# Mutations in a minibinder designed against profilin

The target was profilin from Eumalacostraca.

Target sequence: MSWNTYVENLENTNNVAKAAICGQDGSTWACSQGWNISPQEAQTLAAAFKDSSVLVEKGMFVGGERFVYLSGDDEVLRGRKGQTGLHVSKTKSAIIIGFYQDPTQPSQCAKEVDNVAEYLKSQNL

Starting binder sequence: NKQAEEEALNDLKELMDEFGLKEEARKAAIEEFRRLMKEKGKLSHKTLYEIAQKKKEEYEKKENQ

Modelled complex:
Amino acid sequence: MSWNTYVENLENTNNVAKAAICGQDGSTWACSQGWNISPQEAQTLAAAFKDSSVLVEKGMFVGGERFVYLSGDDEVLRGRKGQTGLHVSKTKSAIIIGFYQDPTQPSQCAKEVDNVAEYLKSQNL
Amino acid sequence: NKQAEEEALNDLKELMDEFGLKEEARKAAIEEFRRLMKEKGKLSHKTLYEIAQKKKEEYEKKENQ
């Protein structure tokens, strides 16, 4: 299954309006059409699972937009901007970024993104 | 300005929802937010996070007693 297929499957759930899969080095493996996530944005997110201080200080930046950093741990980061939000999960090799907007609830997006992350982990990715 | 204050308050509300602050903790957090906004005119994301975190900790202490 291609990385683009994972992004398309997330979009087709209707619980994830845009998605991206990035390597831990910030490279984009797949991303929703029209959404541009810089290597710096992805690298900052990848590093934040170990140390969220940058997100606490500055917020979360994805696609050139700043989201309020809400919470996170060594597996998940969460952000919100008005009626939109982010759920970011990591695996060994990647981070998976889900963007949702109202009326989608944060937990609906989180479930879809986490399902992909768990599948990739089961494949040693 | 008004838009920036409204955005900061909305950010605080999102943090309070994420942290699970109940009515009393939310009131206290909003009061602290308004006091600091009046004093400083602008609040960083870090300050908003700290307001919510402090009230979460105070709330959890009360529940555990």
């Amino acid at each position: 299954m291609s990385w683009n297929t994972y992004v398309e499957n997330l979009e087709n759930t209707n619980n994830v309006a845009k998605a991206a899969i990035c390597g831990q080095d910030g490279s984009t493996w797949a991303c929703s059409q029209g959404w541009n996530i810089s290597p710096q944005e992805a690298q900052t997110l990848a590093a934040a699972f170990k140390d969220s201080s940058v997100l606490v200080e500055k917020g979360m930046f994805v696609g050139g937009e700043r989201f309020v950093y809400l919470s996170g741990d060594d597996e998940v980061l969460r952000g919100r901007k008005g009626q939109t939000g982010l759920h970011v999960s990591k695996t060994k090799s990647a981070i998976i970024i889900g963007f949702y907007q109202d009326p989608t609830q944060p937990s609906q997006c989180a479930k879809e993104v986490d399902n992909v992350a768990e599948y990739l982990k089961s494949q040693n990715l | 300005n008004k838009q920036a204050e409204e955005e900061a308050l909305n950010d605080l509300k999102e943090l309070m929802d994420e942290f699970g602050l109940k009515e009393e903790a939310r009131k206290a957090a909003i009061e602290e937010f308004r006091r600091l906004m009046k004093e400083k005119g602008k609040l960083s994301h870090k300050t908003l996070y700290e307001i919510a975190q402090k009230k979460k900790e105070e709330y959890e202490k009360k529940e555990n007693q």

All structures and binding changes described here were computational predictions, not experimental observations.

(1) Predicted binding to the target was reduced after Leu15→Tyr/Glu18→Tyr, in helix 1 of the binder. The mutations replaced an aliphatic and an acidic side chain with bulky aromatic rings. Neither this design nor the starting binder could be placed reliably on profilin, so contacts did not explain the loss. The starting binder remained the running best.

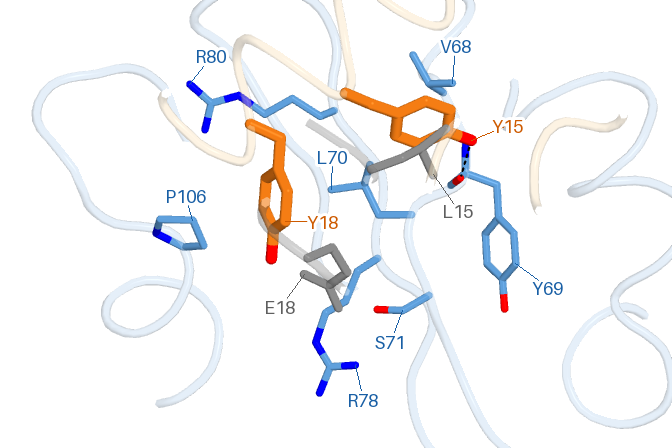
Leu15→Tyr/Glu18→Tyr, with old side chains in gray, new ones in orange and target residues, including Val68, Leu70, Arg78 and Arg80, in blue. Dashes in these pictures mark polar contacts in a single prediction; the text follows the consensus of the predictions, so the two can differ.

(2) Here Asp11→Met/Leu15→Tyr/Glu18→Phe lowered predicted binding. Helix 1 lost two negative charges and became more hydrophobic, but the binder's position remained uncertain, and no single mutation could be blamed.

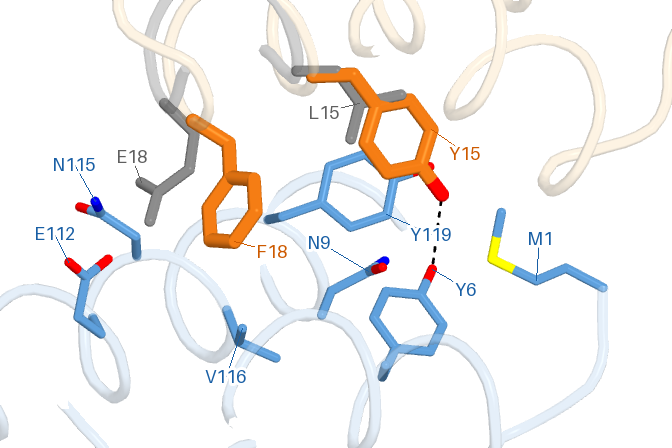
Leu15→Tyr/Glu18→Phe, with the old binder laid onto the new pose, near target Met1, Tyr6, Val116 and Tyr119.

(3) With Glu18→Asn/His45→Tyr/Tyr49→Ile, modelled binding suffered. This design removed a charge from helix 1 and, in helix 3, enlarged one ring and replaced another with a branched aliphatic group. It yielded no dependable contacts to interpret and was dropped.

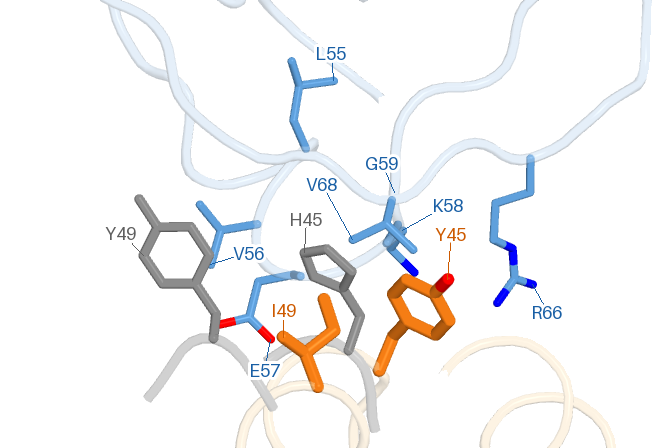
His45→Tyr/Tyr49→Ile beside target residues Leu55 to Gly59, Arg66 and Val68.

(4) Binding after Leu15→Trp/Glu18→Leu was predicted to be weaker, again without a well-defined complex. As in designs 1 and 2, an aromatic residue at binder position 15 combined with loss of the acid at 18 fared poorly, although the two effects could not be separated.

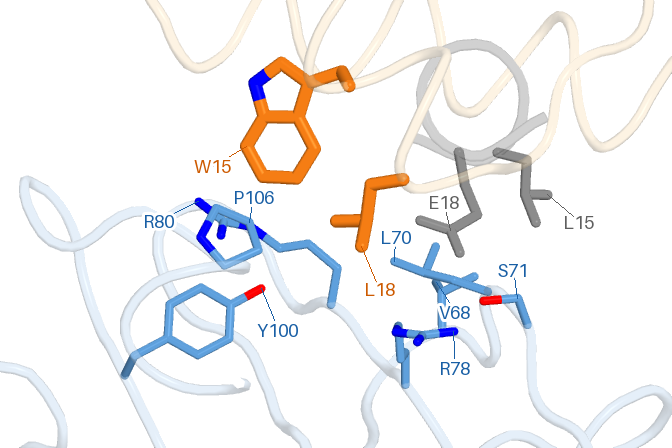
Leu15→Trp/Glu18→Leu with target residues including Val68, Leu70, Arg78 and Tyr100.

(5) Here Glu14→Gln/His45→Glu kept computed binding about steady. In effect, a negative charge moved from helix 1 to helix 3. The binding geometry stayed unresolved, and neither mutation was kept.

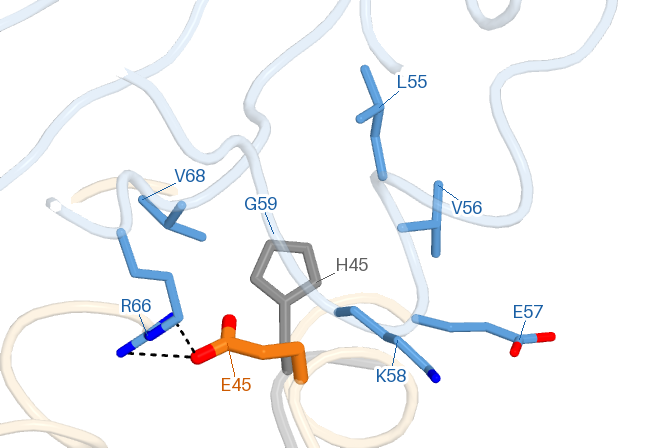
His45→Glu near target Val56, Glu57, Lys58 and Arg66.

(6) With Lys13→Glu, predicted binding was essentially unaffected. The new glutamate in helix 1 made no persistent contact with profilin, which may explain why reversing the charge mattered little. The running best did not change.

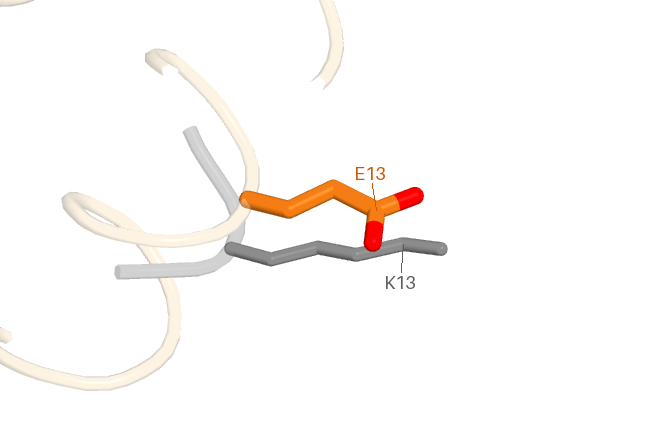
Lys13→Glu, with no target residue close enough to be drawn.

(7) Modelled binding was reduced after Asp11→Val. Valine removed a charge from helix 1, and its β-branched side chain generally suits helices only modestly. Without a reliable placement before or after the mutation, however, the cause remained open, and Asp11 was retained.

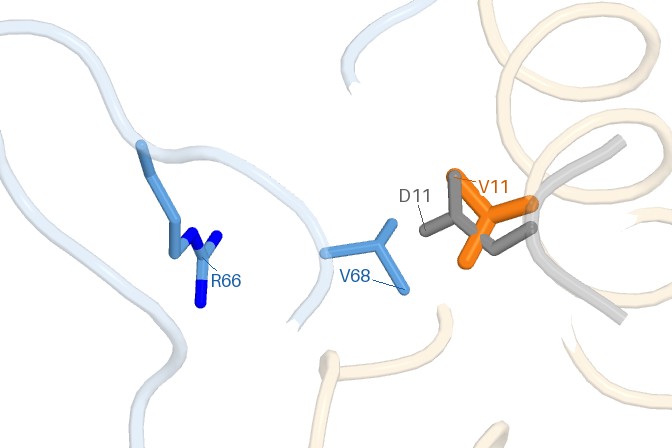
Asp11→Val beside target Arg66 and Val68.

(8) Here Glu14→Ile raised predicted binding. The binder now took up a defined position, with Ile14 of helix 1 packed against target Val68, Arg80 and Lys81. A branched hydrocarbon plausibly suited the valine and the aliphatic stems of the two basic residues. Removing the charge may not have been sufficient, since glutamine here had brought no gain in design 5, albeit alongside another mutation. This design became the running best.

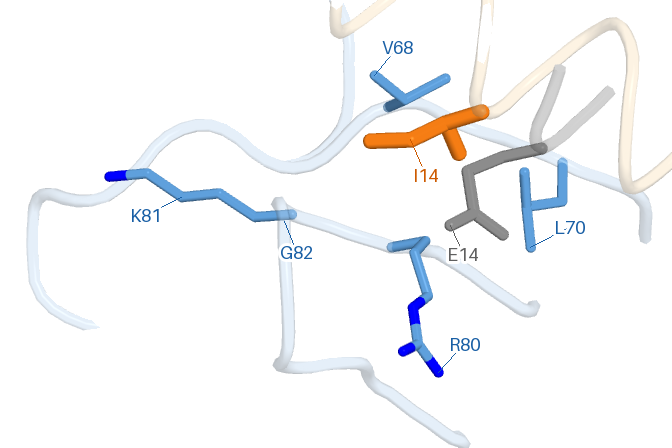
Glu14→Ile among target Val68, Leu70, Arg80, Lys81 and Gly82.

(9) With Asp11→Trp, computed binding suffered severely. In the running best, binder Asp11 formed a salt bridge with target Arg66 and rested against target Val68. Tryptophan could not supply that charge pair and may also have been too large for the site. The defined binding mode was lost, and the mutation was discarded.

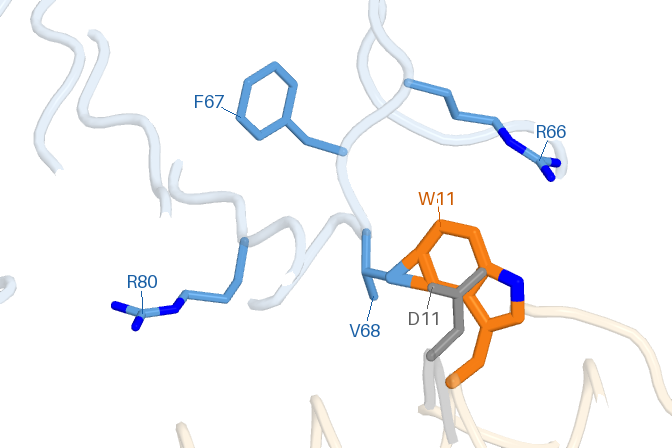
Asp11→Trp with target Arg66, Phe67, Val68 and Arg80.

(10) Binding after Asp11→Ser/Leu15→Phe/Glu18→Gln was predicted to be reduced. Beforehand, binder Asp11 paired with target Arg66, while binder Leu15 and Glu18 lay against target Val68 and Leu70, respectively. Afterwards, the binder could not be positioned with confidence. Loss of the salt bridge was a plausible contributor, though the other two mutations could also have mattered. Design 8 remained the running best.

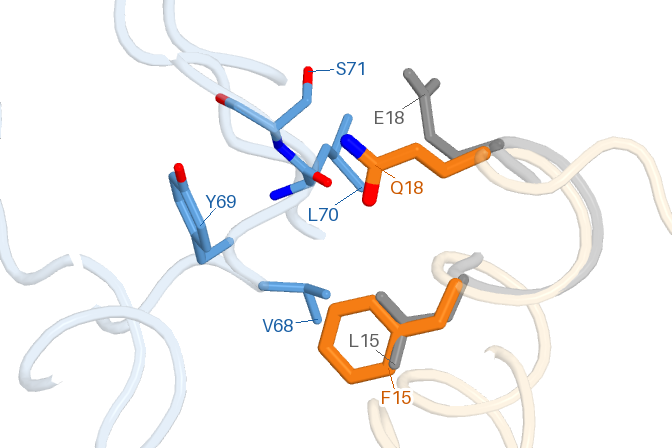
Leu15→Phe/Glu18→Gln, with the variant laid onto the earlier design's pose, beside target residues Val68 to Ser71.

(11) Here His45→Leu/Tyr49→His, both in helix 3, raised predicted binding greatly. His45 had packed against target Lys58, whereas Leu45 reached both Lys58 and Arg66, perhaps favoring their hydrocarbon segments. Tyr49 had contacted target Val56 and Tyr69 and hydrogen-bonded to the backbone of target Leu70. The shorter His49 kept the Val56 contact and bonded instead to the backbone of target Tyr69, which may have let the helix seat better. Neither mutation was tested alone, and both were carried forward with Ile14 in the new running best.

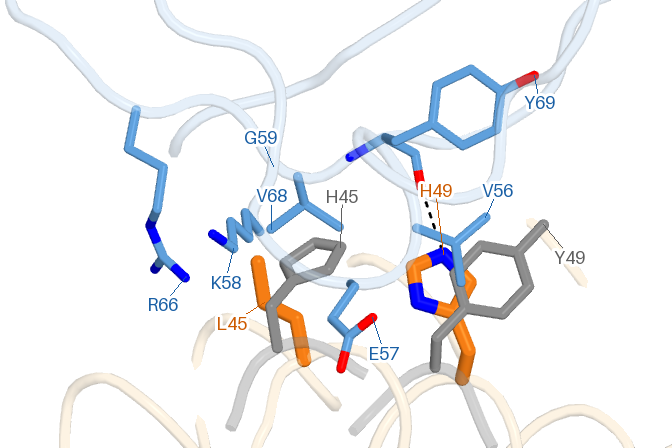
His45→Leu/Tyr49→His with target residues including Val56, Lys58, Arg66 and Tyr69.

(12) With Ile14→Phe/Glu18→Phe/Lys46→Tyr, modelled binding suffered heavily. In the running best, Ile14 sat against target Val68 and Arg80, and Glu18 touched target Leu70 while forming a salt bridge with target Arg78. Lys46, in helix 3, lay against target Glu57. The three aromatic replacements left no trustworthy arrangement of the complex. Crowding and the loss of complementary charges were both possible causes, and none of the mutations was kept.

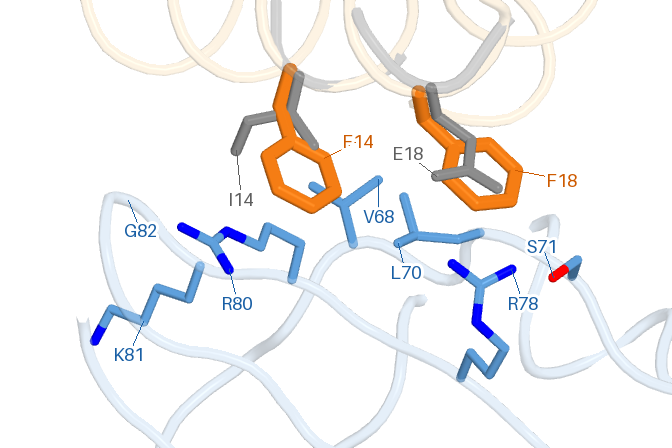
Ile14→Phe/Glu18→Phe, with the variant laid onto the earlier design's pose, near target Val68, Leu70, Arg78 and Arg80.

(13) Predicted binding was reduced after Asp11→Glu/Arg35→Lys/His49→Tyr. Glu11 preserved the salt bridge to target Arg66 and the packing against target Val68, and position 35, in helix 2, had no lasting contact with either side chain. The restored Tyr49 still met target Val56 but lacked the histidine's hydrogen bond to the target Tyr69 backbone. This suggested that histidine was the better partner for binder Leu45, although a cost from the other two mutations could not be excluded. Design 11 remained the running best.

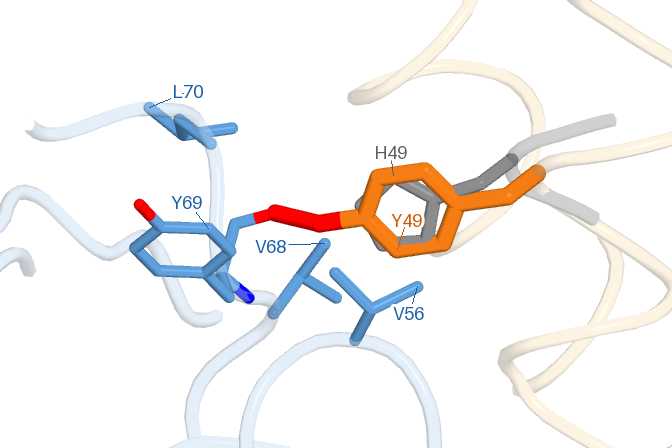
His49→Tyr beside target Val56, Val68, Tyr69 and Leu70.

(14) Here Glu18→Asp/Phe19→Met/Glu63→Ala raised computed binding. Asp18 retained both the packing against target Leu70 and the salt bridge with target Arg78. Its neighbor Phe19 had only grazed target Leu70, and Met19 made no consistent contact. Neither did position 63 in helix 3, before or after mutation. The shorter acid may have held the salt bridge with less loss of flexibility, but the nearly unchanged contacts did not account for the gain. All three mutations passed into the new running best.

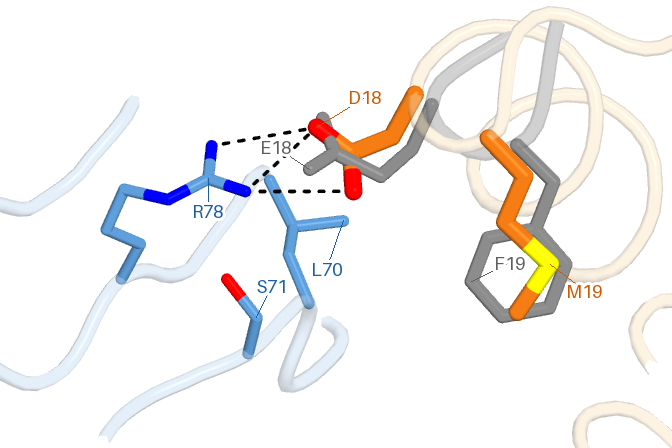
Glu18→Asp/Phe19→Met with target Leu70, Ser71 and Arg78.

(15) With Ser44→Gly, predicted binding was largely unaffected. This loop position just before helix 3 did not steadily engage profilin as either residue, so the lost hydroxyl and added flexibility apparently mattered little. Ser44 was retained.

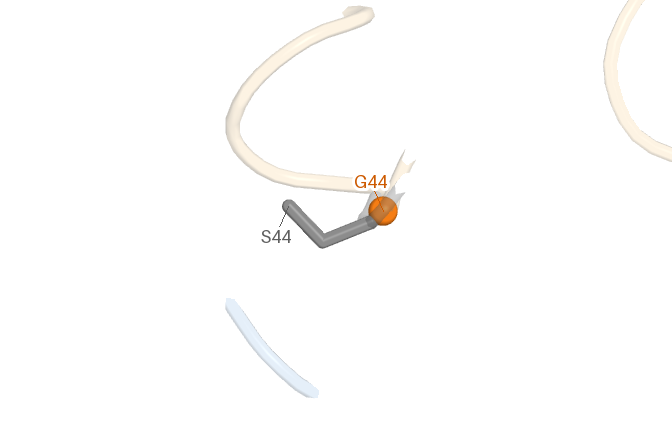
Ser44→Gly, with no target residue near enough to appear.

(16) Binding after Met19→Phe/Leu45→Tyr was predicted to fall sharply. In the running best, Met19 had no stable contact, while Leu45 lightly brushed target residues Leu55 to Gly59, Arg66 and Val68. The mutated binder had no reliable placement. Because Phe19 had been compatible with a defined complex in designs 8 and 11, Tyr45 was the likelier cause, perhaps being too large for a site bordered by so much of the target. The mutations were not kept.

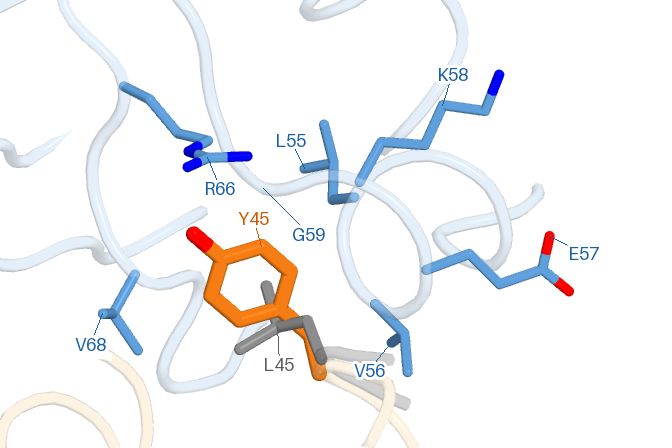
Leu45→Tyr among target residues Leu55 to Gly59, Arg66 and Val68.

Design 14 was the best overall, with a confidently modelled interface and far better predicted binding than the starting binder. It carried Glu14→Ile/Glu18→Asp/Phe19→Met/His45→Leu/Tyr49→His/Glu63→Ala.

Final binder sequence: NKQAEEEALNDLKILMDDMGLKEEARKAAIEEFRRLMKEKGKLSLKTLHEIAQKKKEEYEKKANQ

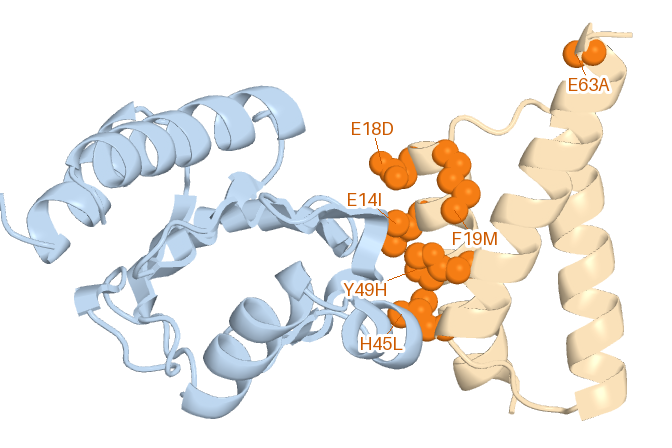
The whole final complex, with profilin in pale blue, the binder in pale orange and side chains that differ from the start as orange spheres.

The predictions favored a binder whose helix 1 met profilin's strands with an aliphatic center flanked by acids. Binder Ile14 and Leu15 covered target Val68, and Ile14, the only gain traced to a single mutation, also reached target Arg80. On either side, binder Asp11 paired with target Arg66, and binder Asp18 paired with target Arg78 while resting on target Leu70. Glutamate could form either salt bridge, but the best design had aspartate at both positions.

In helix 3, the predictions favored leucine at position 45 together with a compact hydrogen-bonding ring, histidine, at 49. Binder His49 packed against target Val56 and Tyr69 and bonded to the latter's backbone. Binder Lys46 lay against target Val56 and Glu57 and made a backbone-to-backbone hydrogen bond with Val56, although its side-chain preference was never tested alone. The models disfavored designs that removed the acid at binder position 11 or 18, or introduced large aromatic residues at 11, 14, 15, 18, 45 or 46. Most of that evidence came from combined mutations, but it suggested that this surface was better served by moderately sized side chains and matched charges than by added bulk.